Minibinder replacements against a Knr4/Smi1-like domain

The target is a Knr4/Smi1-like domain-containing protein from Acidobacteriota.

Target sequence: MNIRQLFSEPERHWSAKPGATPEQLSLLIASSRVSLPTEYLDLLRYSNGGEGPLALEPLWFALNSTSECVELFHSDNEVSTSFPGFVFFGTNGGLETMGFDTRTETPWRIVMLDPIAGPSSCVEIAPDISAFILRIGIER

Starting binder sequence: MSGRLLSKREVFLYAVPMLVENGIPYEEAKRLLQRYMYDRGIRPSHEFTGEEVREIVEEILRRQ

The predicted pose of the binder on its target:
């Protein structure tokens, strides 16, 4: 997936950050308990963080930087220990977090859940990371 | 509320309970607040005053 070309489209509204360095990505990969999808790493390589509208509810997506994800992946992190079947990479800028549902084989669906409401709040927002990336920055 | 500025997440943490206390179900309150911010083009770095939080809650309630 060519993230740079995709995010150059005039209808995409993304507040980008500088892309992750090879060193930042290597640390993220080393910190992860799972093999991170190539498309997600390509997104971070383009924009290490950032946010914009999302073409579906909840209407907004804020991408965690590599350093934010390293903190989430740490074995002492309360969110990671409370939701062990998930690998989170972003939020809606409000109360919900978004990530991979790793409870099944790849490709993992992308879900949103509300940590206050707990795991029963989990809903699918895309069938895989490639489908999710296509919805980033698109106003509804 | 003091003069300190609030992040977008903090607004959700304060405004959602206010909406719920006024009879809006929790999930609906989250959606109404997200919609409000989306419609006004509120940017990621925007910081809020406590008065802005109250005004947002009042506006949402007025429309119910």
């Amino acid at each position: 997936m060519n993230i740079r070309q995709l995010f150059s489209e005039p209808e995409r509204h993304w507040s980008a950050k500088p892309g992750a360095t090879p060193e930042q990505l290597s640390l993220l990969i080393a910190s992860s308990r799972v093999s991170l999808p190539t498309e997600y790493l390509d997104l971070l390589r383009y924009s290490n963080g950032g946010e914009g509208p999302l073409a579906l509810e909840p209407l907004w997506f804020a991408l965690n930087s590599t350093s934010e994800c390293v903190e989430l992946f740490h074995s002492d992190n309360e969110v990671s220990t409370s939701f062990p079947g998930f690998v989170f990479f972003g939020t809606n800028g409000g109360l919900e977090t978004m990530g991979f549902d790793t409870r099944t084989e790849t490709p993992w669906r992308i879900v949103m859940l509300d940590p206050i409401a707990g795991p029963s709040s989990c809903v699918e927002i895309a069938p895989d990371i490639s489908a999710f990336i296509l919805r980033i920055g698109i106003e509804r | 509320m003091s003069g300190r500025l609030l992040s977008k997440r903090e607004v959700f943490l304060y405004a959602v309970p206010m909406l719920v206390e006024n009879g809006i179900p929790y999930e609906e309150a989250k959606r109404l607040l997200q919609r409000y911010m989306y419609d006004r083009g509120i940017r990621p770095s925007h910081e809020f005053t406590g008065e802005e939080v109250r005004e947002i809650v009042e506006e949402i309630l007025r429309r119910q």

All structures and binding outcomes here are computed predictions, and none has been measured.

Step 1. Arg35→Gln is made on the starting design, the first template (the best design so far). Arg35, in binder helix 2, forms a salt bridge with target Glu57. Computed binding is about unchanged, and the template stays. Gln35 only grazes target Glu57 and Leu59, so the bridge appears dispensable.

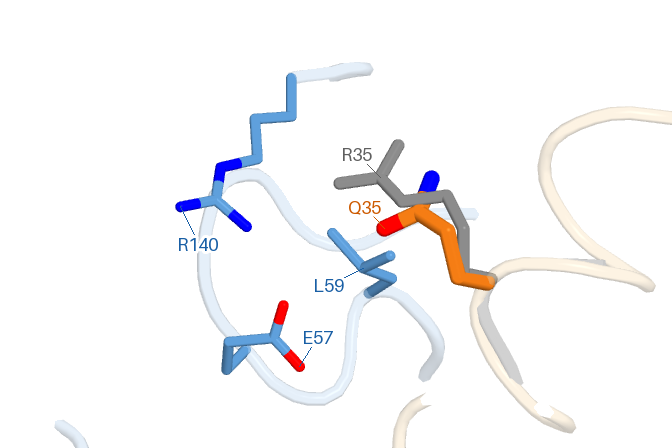
Arg35→Gln near target Glu57, Leu59 and Arg140, with the old side chain gray, the new one orange and target residues blue. In every panel, a dashed line is a polar contact in that particular model; only those that persist from model to model count as bonds in the text.

Step 2. Phe12→Lys + Tyr26→Arg. Phe12, in helix 1, rests against target Gly94 and Leu95, while Tyr26, in helix 2, lies against target Asp114 and hydrogen-bonds to it. The pair brings a large predicted loss and is dropped. The variant has no reliable placement on the target. Flexible, charged chains may be poor substitutes for these rings, but their effects cannot be separated.

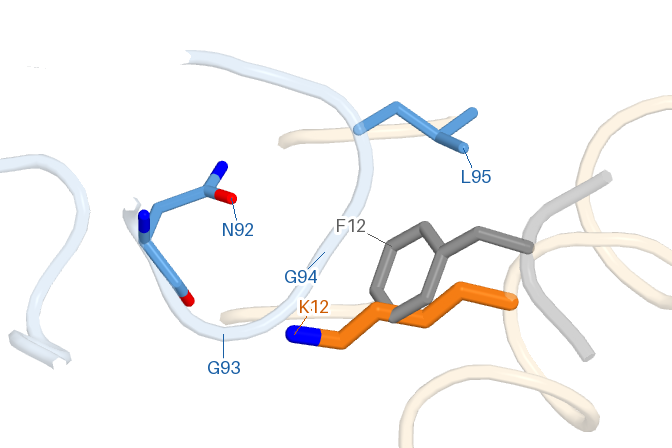
Phe12→Lys beside target Asn92, Gly93, Gly94 and Leu95.

Step 3. Gly50→Ala. This helix 3 position has no stable contact with the target. Predicted affinity holds level, and the template is unchanged. Ala50 also stays clear of the target, which probably explains why the added methyl matters little.

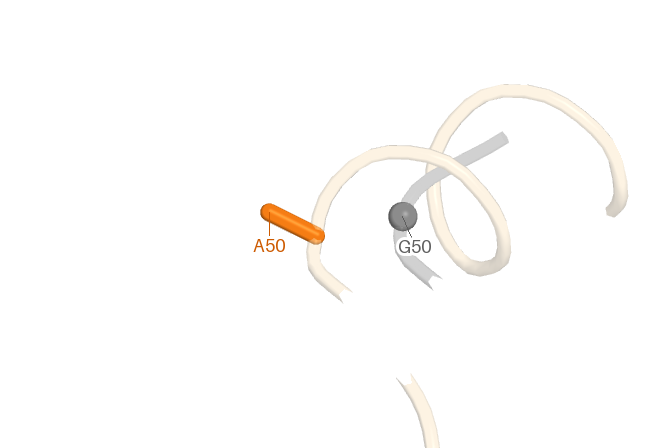
Gly50→Ala, with no target residue near enough to draw.

Step 4. Phe12→Leu. The original ring covers target Gly94 and Leu95. Computed binding goes down, so Phe12 stays. Leucine reaches the same residues, binder Arg9 now touches target Gly94, and binder Gln34 trades its hydrogen bond to the backbone of target Asn92 for another to that residue. Glycine leaves the backbone exposed, and a flat ring probably covers it better than a branched chain.

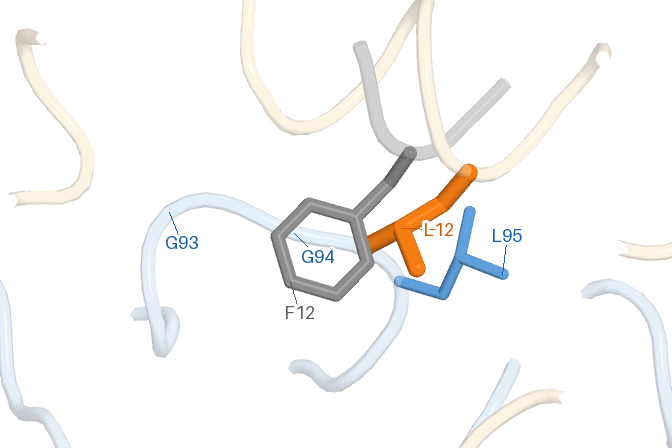
Phe12→Leu beside target Gly93, Gly94 and Leu95.

Step 5. Tyr26→Pro. The tyrosine provides packing and a hydrogen bond at target Asp114. The variant is predicted to bind far more weakly and is set aside. Pro26 makes no lasting contact, and binder Glu27 moves away from Asp114. Easing that like-charge approach apparently cannot make up for losing the tyrosine.

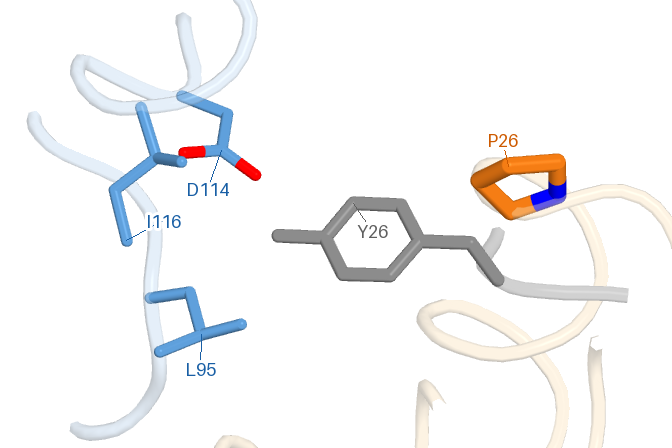
Tyr26→Pro near target Leu95, Asp114 and Ile116.

Step 6. Lys8→His + Tyr38→Ile. Lys8, in helix 1, touches target Gly93, and Tyr38, in helix 2, leans on target Leu59. Predicted binding is much the same, and neither replacement is kept. Both contacts persist, and His8 adds a hydrogen bond to the Gly93 backbone. Binder Arg31 gains a salt bridge with target Glu57, and binder Pro44 reaches Gly93. Both positions seem tolerant, though opposing effects could cancel.

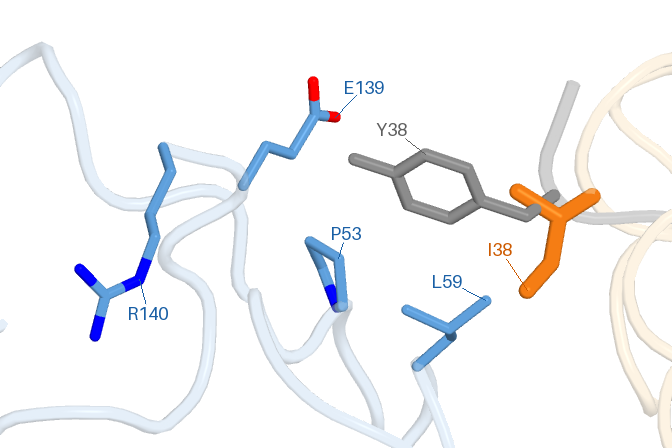
Tyr38→Ile near target Pro53, Leu59, Glu139 and Arg140.

Step 7. Tyr26→His + Arg31→Glu. Tyr26 hydrogen-bonds to target Asp114, and Arg31, also in helix 2, pairs with target Glu96. Predicted affinity falls sharply, and the template stands. No dependable pose emerges. Histidine has less reach than tyrosine, and Glu31 would bring negative charge toward an acidic patch, so either could be responsible.

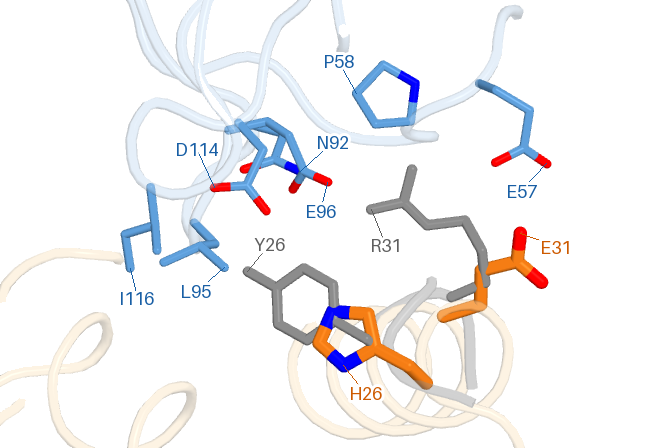
Tyr26→His + Arg31→Glu near target Glu57, Leu95, Glu96, Asp114 and Ile116.

Step 8. Arg9→Tyr. Arg9, in helix 1, only brushes target Gly93, Gly94 and Leu95. There is no clear change in computed binding, and Arg9 remains. Tyr9 settles against Leu95, but binder Phe12 and Leu13 already touch that residue, so further cover may add little.

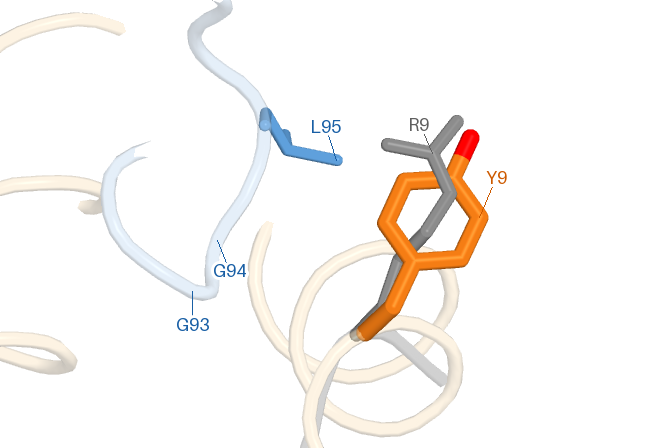
Arg9→Tyr beside target Gly93, Gly94 and Leu95.

Step 9. Tyr26→Leu. The existing side chain sits against target Asp114 and hydrogen-bonds to it. Predicted binding is far weaker, and the replacement is discarded. The binder's position becomes uncertain. Leucine offers a carboxylate no hydrogen bond, which suggests that hydrophobic bulk alone is insufficient here.

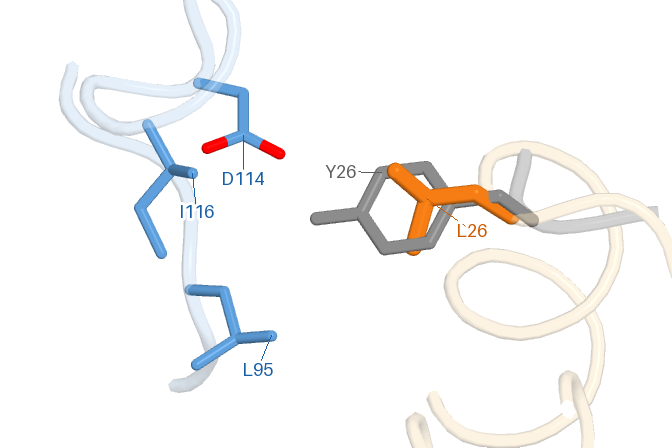
Tyr26→Leu near target Leu95, Asp114 and Ile116.

Step 10. Met37→Ser. Met37, in helix 2, has no consistent partner on the target. Computed binding stays about level, leaving the template as it is. Ser37 has no partner either, although binder Gln34 now packs against target Asn92. Position 37 appears to contribute little to the interface.

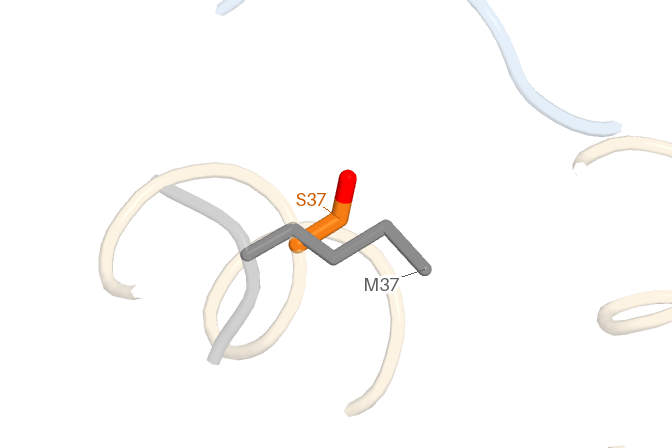
Met37→Ser, with no target residue close enough to show.

Step 11. Lys30→Trp. From helix 2, Lys30 lies along target Leu95 and Glu96 and forms salt bridges with Glu96 and Asp114. The result is a large predicted loss, so lysine stays. The variant finds no convincing pose. Tryptophan removes the positive charge between these carboxylates and is probably too bulky for the space.

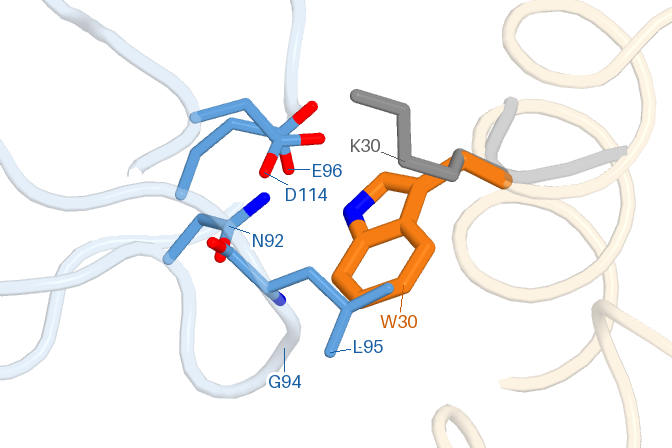
Lys30→Trp near target Leu95, Glu96 and Asp114, with the variant laid onto the earlier design's pose.

Step 12. Ile42→Phe. Ile42 sits in the loop after helix 2, without steady contact with the target. Computed binding goes up, and this variant becomes the template. Phe42 makes no steady contact either, so the contacts do not explain the gain. An effect on the binder's own loop is possible.

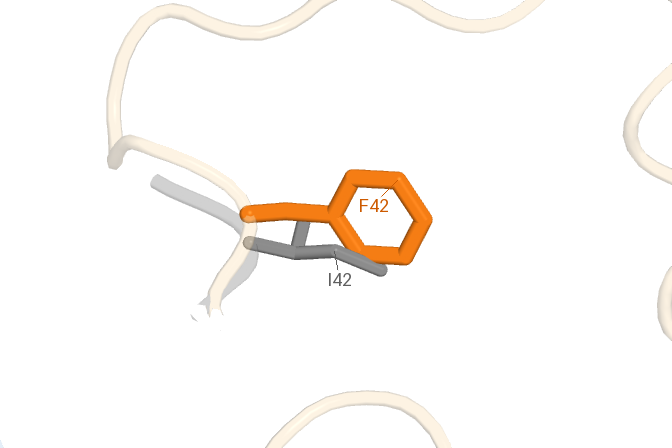
Ile42→Phe, with no target residue within drawing range.

Step 13. Lys30→Arg + Pro44→Asp. Lys30 bridges target Glu96 and Asp114, and Pro44, in the binder loop, touches target Glu51. Predicted affinity falls steeply, and both replacements are dropped. Arg30 retains the salt bridges, while Asp44 makes a backbone hydrogen bond to Glu51 but brings its negative charge close to that residue. Binder Arg31 loses its bridge to Glu96, and binder Glu27 draws away from Glu96 and Asp114. Repulsion at Glu51 is a plausible cause, though the bulkier arginine may contribute.

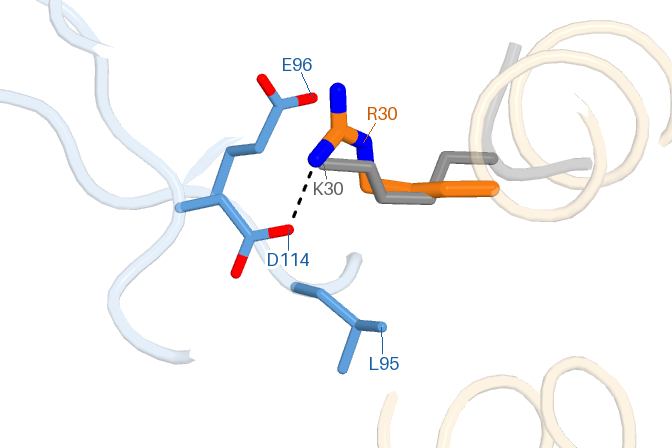
Lys30→Arg beside target Leu95, Glu96 and Asp114.

Step 14. Pro44→Asn. The proline rests on target Glu51. The variant is predicted to bind more tightly and takes over as the template, carrying Phe42 with it. Asn44 has no stable target contact. Elsewhere, binder Phe12 reaches target Gly93 and binder Tyr38 reaches target Glu57 and Pro58, while target Glu96 loses its packing with Lys30 and its bridge with Arg31. The gain may be indirect, with a neutral, more flexible residue letting the binder settle differently.

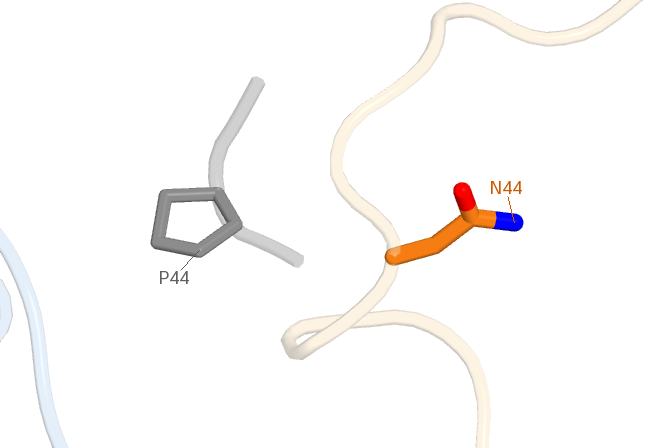
Pro44→Asn, with the old binder laid onto the new pose and no target residue near enough to draw.

Step 15. Arg43→Lys + Asn44→Met. In the binder loop, Arg43 lies against target Trp60 and forms a salt bridge with target Glu139, while Asn44 has no steady partner. Predicted binding is stronger, and both replacements enter the template. The pose shifts: Lys43 rests on target Glu51, and Met44 hydrogen-bonds to Glu51 through the backbone while packing against it and target Ala62 and Gly93. Binder Lys30 regains its packing on target Glu96. Binder Phe12 leaves Gly93, and the salt bridges from binder Lys8 to Glu51 and Arg35 to target Glu57 are lost. Methionine's flexible, nonpolar chain plausibly suits this patch of small residues, but neither replacement can be credited alone.

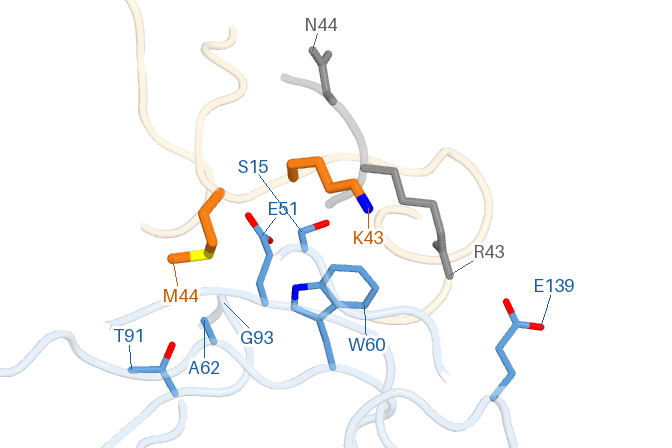
Arg43→Lys + Asn44→Met among target Glu51, Trp60, Ala62, Gly93 and Glu139.

Step 16. Val16→Pro. Val16, in helix 1, presses against target Leu95. Computed binding goes down sharply, and the template is retained. Pro16 loses that contact. Binder Phe12 and Lys30 also leave Leu95, and Tyr26 stops packing against target Asp114, although Arg9 reaches Leu95. Proline lacks the amide hydrogen that a helix needs, so it probably distorts helix 1 and unseats nearby contacts.

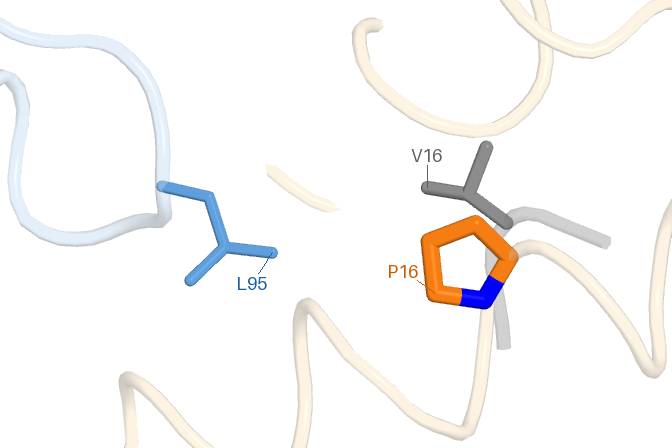
Val16→Pro beside target Leu95.

The best design is the template from step 15, which differs from the start by Ile42→Phe + Arg43→Lys + Pro44→Met. It is predicted to bind far more tightly than the starting design, with a confidently modelled interface.

Final binder sequence: MSGRLLSKREVFLYAVPMLVENGIPYEEAKRLLQRYMYDRGFKMSHEFTGEEVREIVEEILRRQ

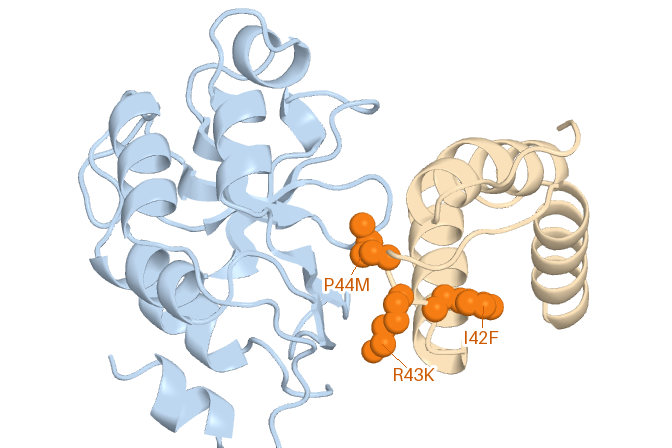
The final complex, with the target pale blue, the binder pale orange and side chains that differ from the start as orange spheres.

The predictions favor a binder that covers the target's Gly93–Leu95 loop with nonpolar side chains from an intact helix 1: an aromatic ring at position 12, alongside Leu13 and Val16. At the neighboring acidic patch, they favor Tyr26, with its ring and hydrogen bond at target Asp114, and a slender, positive Lys30 between target Glu96 and Asp114. Binder Gln34 hydrogen-bonds to the backbone of target Pro58 and Asn92, though it was never varied, and position 38 offers a hydrophobic surface to target Leu59 and Trp60.

In the binder loop, the predictions favor Phe42, for reasons unexplained, and Lys43 together with an uncharged Met44 near target Glu51. Extra contacts alone do not ensure a predicted gain, and several salt bridges outside Lys30 appear expendable. The changes to avoid are proline at 16, leucine at 12, loss of Tyr26 and tryptophan at 30. Acidic residues at 31 or 44, near target carboxylates, are also suspect, although each was tried only alongside another replacement.